# Reshaping a nanobody interface on a DUF2283 protein

The target was a bacterial DUF2283 domain-containing protein, possibly one domain of a longer chain. The site was a set of strands and adjoining loops, where aromatic and aliphatic side chains lay among several acidic ones.

Target sequence: MKVHYDEKSDAVYIRLDDKQKIIESKEVESGVILDFDVNGKVIGVEILNVKDRIGSDQLKELKFQVAN

Starting nanobody: DVQLVESGGGLVNPGGSLRLSCAASGRDISKYSTGWFRQAPGKEREFVVAINRKGETVDAVSLEGRFTISRDNAKNTVYLQINSLRPEDTAVYYCASGRHRMLSLLEDEEFYQYWGQGTLVTVSS

A model of the two together, with the target as the first chain:
Amino acid sequence: MKVHYDEKSDAVYIRLDDKQKIIESKEVESGVILDFDVNGKVIGVEILNVKDRIGSDQLKELKFQVAN
Amino acid sequence: DVQLVESGGGLVNPGGSLRLSCAASGRDISKYSTGWFRQAPGKEREFVVAINRKGETVDAVSLEGRFTISRDNAKNTVYLQINSLRPEDTAVYYCASGRHRMLSLLEDEEFYQYWGQGTLVTVSS
């Protein structure tokens, strides 16, 4: 899984599976784009306007936690 | 059906300029991203320049700003202006259309779902 933020575009991209090719992409709501493989599985997510969604102060750190 | 048709390629002298066109149908280019790529003989296809829905642009740093993208929404057409042409710019130039808006993604051909047939630019040596 790869996550990166593009400051110029104010966008985040999350790639869940980088071994499959993107066949189709859909904007499922304003500023949220899903990428699908040949089997219809979501393998990528683009989120726009990130600063408006989470505040600029929270762009310093990503916490990944496994729930018990 | 989305179709992209490139035009404007040809033979040019070094130091010259050329403008390529990408006429789109089946999709309103003002609502999508458009990228230009090129493939020189014997080489992998490489990113040149792109424009997103907001009109923001990104170009390949190695091309030293000699390539400029613009669009005419009334004509549903995207342009590539190539200046200070060099023999190494000889390639087939492709336009492509995608839905993503993040500029760093637009440098990767995987994020484009529709491609034109290409137009050949030959710079004499």
């Amino acid at each position: 899984m790869k996550v990166h933020y593009d400051e110029k575009s104010d966008a985040v991209y999350i790639r869940l599976d980088d071994k499959q090719k993107i066949i189709e992409s859909k904007e499922v709501e304003s500023g949220v784009i899903l990428d699908f493989d040949v089997n219809g599985k979501v393998i990528g997510v683009e989120i726009l306007n990130v600063k408006d969604r989470i505040g600029s102060d929270q762009l310093k750190e990503l916490k990944f936690q496994v729930a018990n | 059906d989305v179709q992209l048709v490139e035009s404007g390629g040809g033979l040019v002298n070094p130091g010259g300029s050329l403008r390529l066109s990408c006429a789109a149908s089946g999709r309103d280019i003002s609502k999508y991203s458009t990228g230009w790529f090129r493939q020189a003989p014997g080489k992998e296809r490489e990113f040149v320049v792109a424009i997103n829905r907001k009109g923001e642009t990104v170009d390949a740093v190695s091309l030293e700003g000699r390539f400029t993208i613009s669009r005419d929404n009334a004509k549903n057409t995207v342009y590539l202006q190539i200046n200070s042409l060099r023999p190494e710019d000889t390639a087939v130039y492709y336009c492509a259309s995608g839905r993503h808006r993040m500029l760093s993604l637009l440098e990767d051909e995987e994020f484009y779902q529709y491609w034109g047939q290409g137009t050949l630019v030959t710079v004499s040596s």

Numbering is sequential along each chain and follows no antibody scheme. No experiments stand behind these structures or binding outcomes; all are predictions.

In the starting model, binder residues 99 to 105 of CDR3 ran from target S25, past E46, to H4, D6 and Y13. Binder E110 and F111 met target Y13, R15 and I22, while CDR2 reached target K8. Each round was built on the best design so far, the incumbent.

## Round 1: L103M

The L103M variant was compared with the starting design, and its predicted binding was judged equivalent. In CDR3, leucine had rested against target K8 while its backbone hydrogen-bonded to target S9. Methionine kept only the backbone bond, and binder R101 picked up contact with target I33. The K8 contact seemed either minor or easily offset, and leucine stayed.

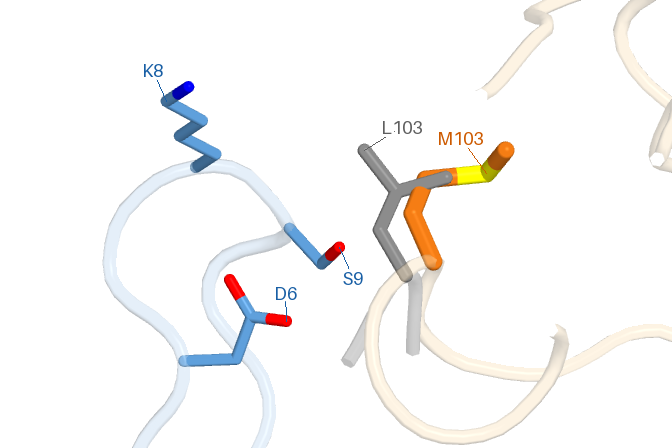
L103M beside target D6, K8 and S9, with the old side chain gray, the new one orange and target residues blue. Here and below, any dashes link polar atoms that lie close in one sampled model; the text goes by what most predictions agree on, which may be fewer bonds.

## Round 2: L105M

The predicted affinity with L105M trailed the incumbent's. Both side chains lay against target Y13, so the contacts alone did not explain the loss. Branched leucine may have fitted the ring better than flexible methionine, and it was retained.

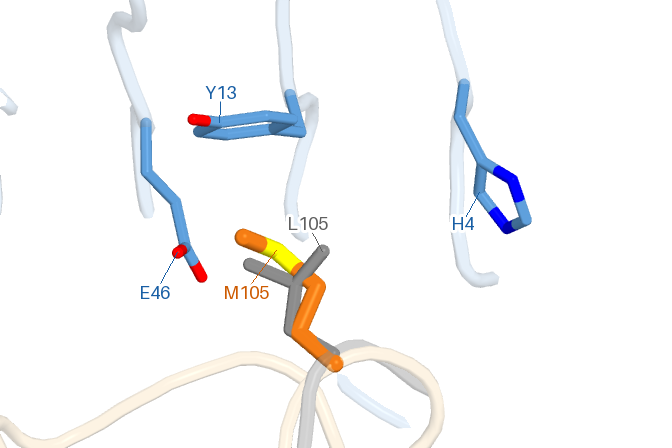
L105M with target H4, Y13 and E46.

## Round 3: L105D

For L105D, the computed verdict was a large loss. Leucine had covered target Y13, whereas the aspartate variant could not be placed reliably on the target. A carboxylate beside that ring and near target E46 would plausibly be costly to bury. The swap was dropped.

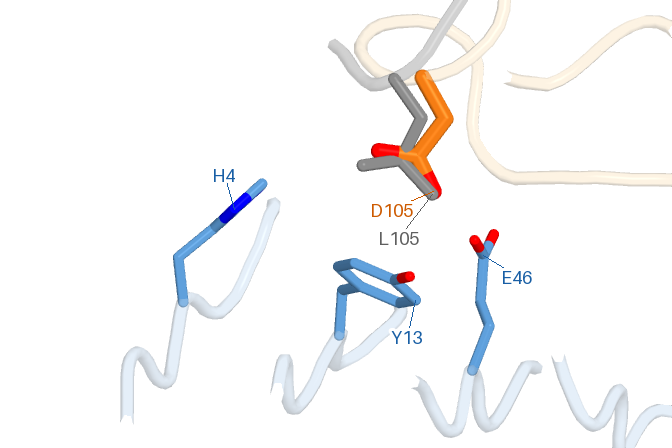
L105D with target H4, Y13 and E46.

## Round 4: R53L and F111Y

The variant carrying R53L and F111Y was predicted to bind worse than the incumbent. In CDR2, R53 had grazed target E27, and leucine found no lasting partner. In CDR3, tyrosine kept phenylalanine's contacts with target Y13 and I22 and added a hydrogen bond to target R15. Binder H100 also gained one to target E46.

New hydrogen bonds need not repay the cost of stripping water from polar groups, although neither swap could be blamed separately. Both were discarded.

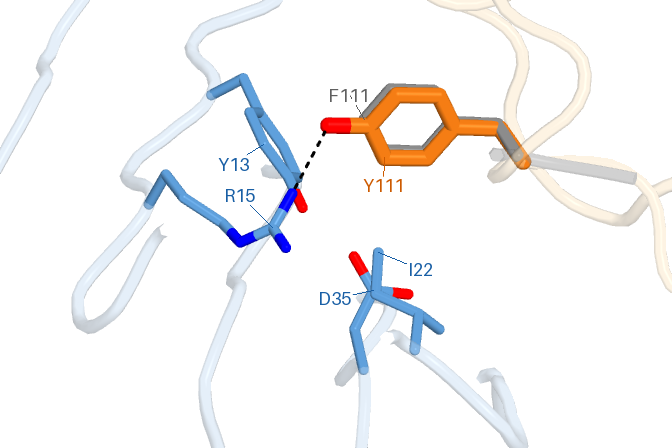
F111Y with target Y13, R15, I22 and D35.

## Round 5: M102L

The modelled affinity with M102L fell far below the incumbent's. Methionine had nestled among target H4, D6, A11 and Y13, with its backbone bonded to target E46. With leucine, no convincing arrangement of the complex emerged. The two are similarly hydrophobic, so leucine's forked shape may have been the difficulty. Methionine stayed.

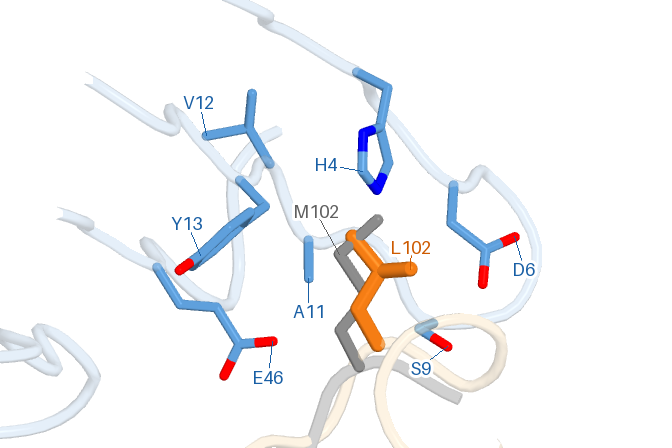
M102L with target H4, D6, A11, Y13 and E46.

## Round 6: S104G

S104G came next, and the verdict was a predicted loss. This CDR3 serine had hydrogen-bonded to target H4 and D6 through its hydroxyl, and to D6 through its backbone. Glycine retained only the backbone bond. Either the missing hydroxyl or a looser loop could have been responsible, and serine was kept.

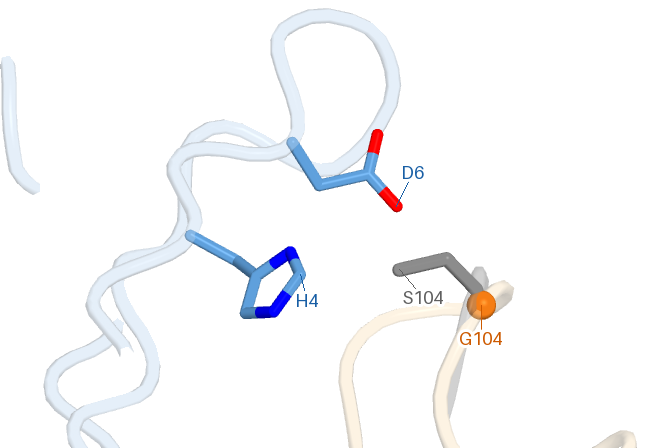
S104G with target H4 and D6.

## Round 7: R101V

Set against the incumbent, the R101V variant was predicted to bind better. Valine gave up arginine's salt bridge to target E27 but preserved the backbone bond to target E46 and the contact with target L48. Elsewhere, binder R99 gained contact with target I33, and binder S104 lost its bonds to target D6.

An exposed salt bridge often contributes little, and valine's preference for an extended backbone may have suited a position bonded to a target strand. R101V was carried forward.

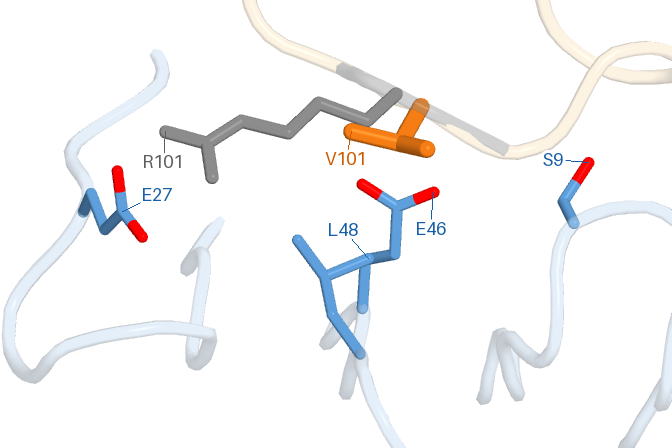
R101V with target S9, E27, E46 and L48.

## Round 8: T57E

The expected affinity with T57E roughly equalled that of the new incumbent. This CDR2 threonine had made a backbone hydrogen bond to target K8, whereas glutamate only brushed the lysine and formed no salt bridge. Binder R99 also lost contact with target I33. A complementary charge nearby apparently brought no net benefit, and threonine remained.

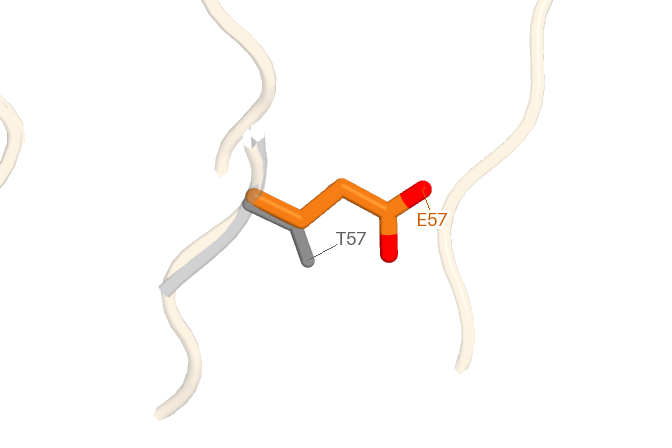
T57E, with no target residue near enough to be drawn.

## Round 9: R53Y and H100K

For R53Y with H100K, the computed verdict was a loss. In the incumbent, binder R53 formed a salt bridge with target E27; tyrosine leaned on target L48 instead. Binder H100 had hydrogen-bonded to target D35 and lain against D35 and E46, but lysine turned to target E27 and L48, taking over the salt bridge.

Binder R99 shifted from target S25 and K26 toward D35 and E46, and binder V101 lost its backbone bond to target E46. This rearrangement of CDR3 may have cost more than the new charge pairs returned. Neither swap was kept.

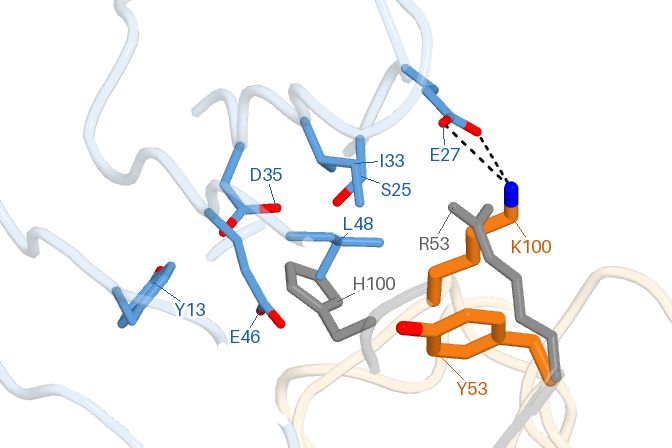
H100K and R53Y with target E27, I33, D35, E46 and L48.

## Round 10: M102Y and L105Y

The variant combining M102Y and L105Y was judged far worse in predicted binding. Binder Y102 kept most of methionine's contacts, exchanging target V12 for Y5. Binder Y105 still met target Y13 and added a hydrogen bond to target H4. Between them, the backbone bond of binder L103 moved from target S9 to D6, while binder E56 came against S9.

Two large rings so close together may have crowded the loop, though the contacts did not show which mattered more. The incumbent stood.

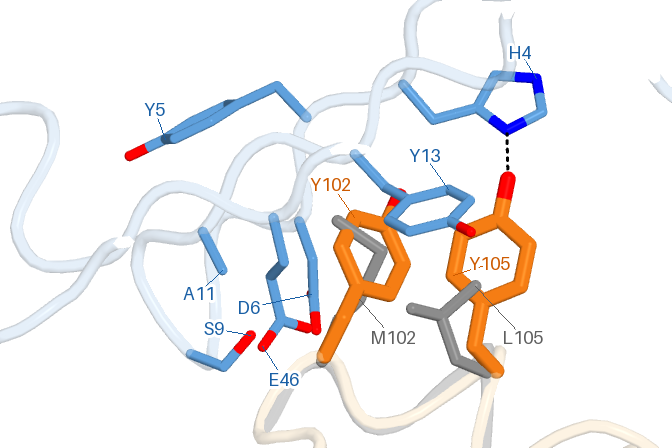
M102Y and L105Y with target H4, Y5, D6, A11, Y13 and E46.

## Round 11: L103Y and L105V

The predicted affinity with L103Y and L105V trailed the incumbent's by a wide margin. Tyrosine lay along target K8 and S9, with its backbone bonded to target D6 where leucine's had bonded to S9. Valine still reached target Y13, and binder R99 lost target I33.

The shorter valine may have covered Y13 less well, or tyrosine may have displaced the loop. The pair left that question open and was set aside.

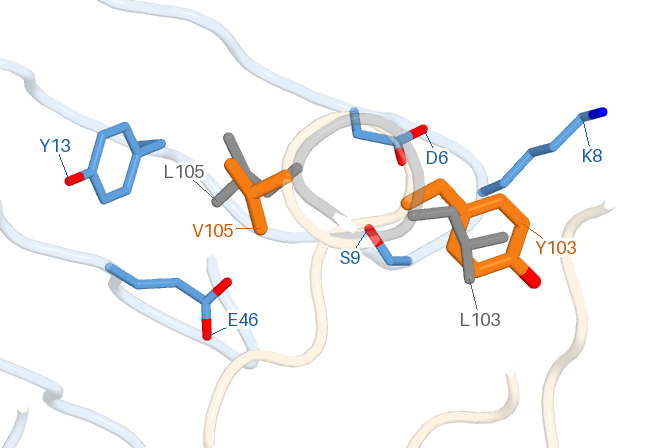
L103Y and L105V with target D6, K8, S9, Y13 and E46.

## Round 12: L105G

L105G was assessed alone and returned a predicted loss. Removing the side chain removed this position's hold on target Y13. Binder S104 regained its bonds to target D6 and binder L103 settled against S9, but contacts from binder H100 to target D35 and binder M102 to target V12 were reduced. The result suggested that leucine's cover of the ring was valuable, and it stayed.

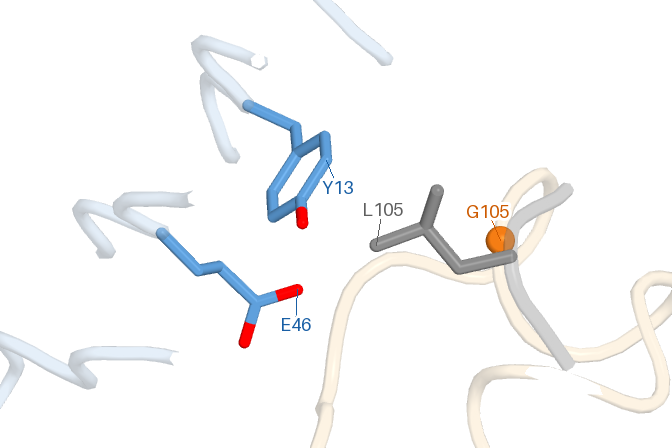
L105G with target Y13 and E46.

## Round 13: F111L

The F111L variant was weighed against the incumbent, and its modelled binding was worse. Phenylalanine had spanned target Y13 and I22, while leucine reached only I22. Binder L105 and E110 gained contacts with target E46 and K21, respectively, while binder R99 and H100 lost packing against target I33 and D35. The broad aromatic ring probably bridged its two partners better, and it was retained.

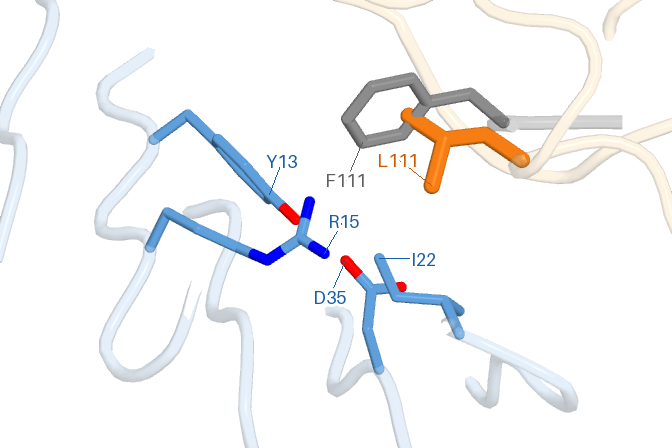
F111L with target Y13, R15, I22 and D35.

## Round 14: R99L

The predicted affinity with R99L exceeded the incumbent's. This CDR3 arginine had lain across target S25, K26, E27 and I33 and hydrogen-bonded to the S25 backbone. Leucine covered the same residues without that bond. The useful part of arginine was probably its aliphatic stem, which leucine could mimic without a charge to desolvate. R99L joined R101V in the incumbent.

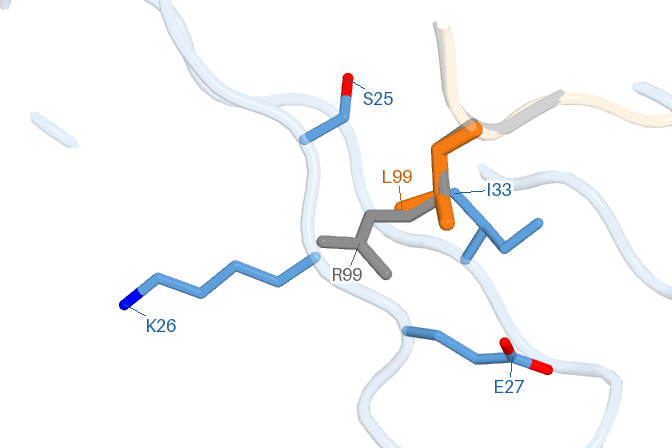
R99L with target S25, K26, E27 and I33.

## Round 15: M102S and S104T

For M102S with S104T, the computed verdict was a gain. Serine surrendered methionine's packing among target H4, D6, A11, V12 and Y13, but kept the backbone bond to target E46 and added a hydrogen bond to D6. Binder S104 had by then no persistent partner, whereas threonine bonded to D6 through both side chain and backbone. Binder E56 also gained contact with target S9.

Small hydroxyl residues converging on the aspartate seemed to outweigh the lost packing. Neither swap was tested alone, so the credit belonged to the pair, and both were carried forward.

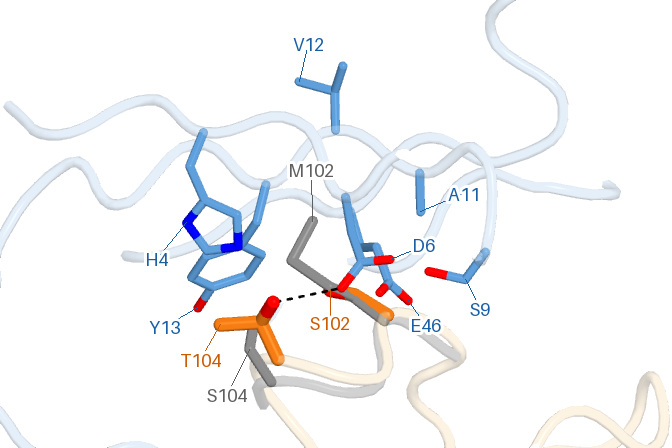
M102S and S104T with target H4, D6, A11, V12, Y13 and E46.

## Round 16: E56H

The E56H variant was judged about equal to the incumbent in predicted binding. In CDR2, glutamate had rested on target S9, and histidine rested on target K8. Binder K54 gained a hydrogen bond to target N49, while binder L103 lost its backbone bond to S9. These exchanges appeared to cancel, and glutamate stayed.

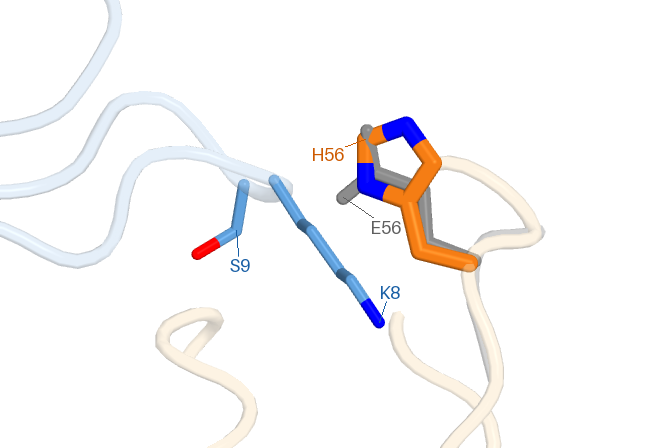
E56H with target K8 and S9.

## Round 17: N52L

The expected affinity with N52L fell far short of the incumbent's. Both asparagine and leucine only skimmed target S9, but their CDR2 neighbours let go: K54 lost its bond to the S9 backbone, E56 its contact with S9, and T57 its backbone bond to target K8. New bonds from binder V101 to S9 and binder T104 to target H4 did not compensate. Asparagine probably helped hold CDR2 in shape, and it was kept.

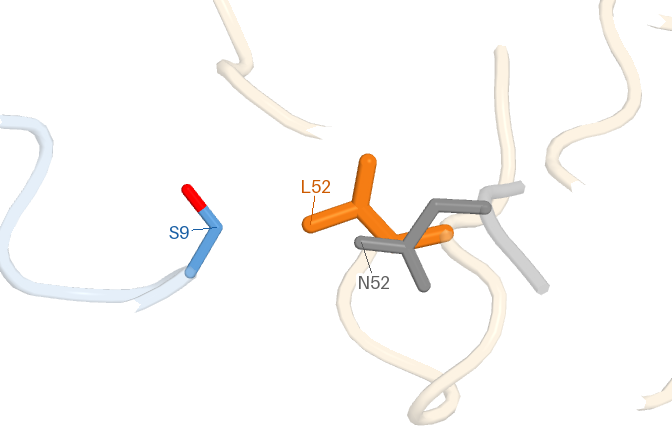
N52L with target S9.

## The resulting design

The best design was that of round 15, carrying R99L, R101V, M102S and S104T. It was predicted to bind far better than the starting nanobody, with a confidently modelled interface.

Final sequence: DVQLVESGGGLVNPGGSLRLSCAASGRDISKYSTGWFRQAPGKEREFVVAINRKGETVDAVSLEGRFTISRDNAKNTVYLQINSLRPEDTAVYYCASGLHVSLTLLEDEEFYQYWGQGTLVTVSS

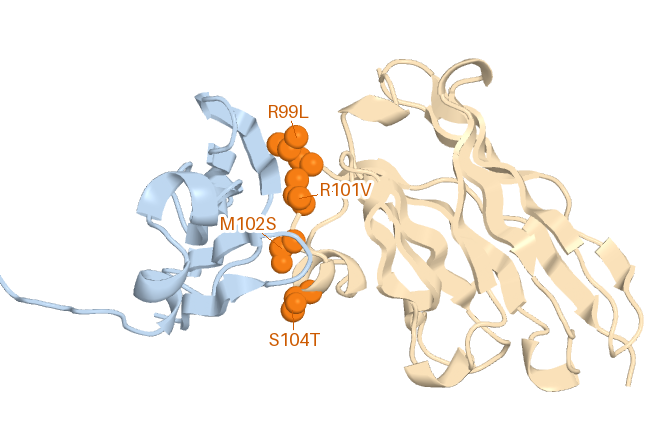
The final complex, with the target pale blue, the binder pale orange and side chains that differ from the start as orange spheres.

## What this target wants from a binder

The predictions favored an interface carried by CDR3, with compact aliphatic residues in place of arginine at binder positions 99 and 101, against target I33 and L48. Between them, binder H100 hydrogen-bonded to target D35, while the backbone at 101 and 102 held target E46. Serine at 102 and threonine at 104 were favored as a pair around target D6.

Target Y13 was best served by binder L105 and F111, the latter also reaching target I22. Binder E110 paired with target R15, though it was never varied. In CDR2, the models favored keeping N52 and tolerated the swaps tried at 56 and 57.

The predictions argued against charge, extra flexibility or a missing side chain at binder position 105, against leucine at 52, 102 or 111, and against glycine at 104 or paired tyrosines at 102 and 105. Added hydrogen bonds and salt bridges were unreliable guides by themselves, and every predicted gain preserved both the backbone bonds to target E46 and the hydrophobic cover on target Y13.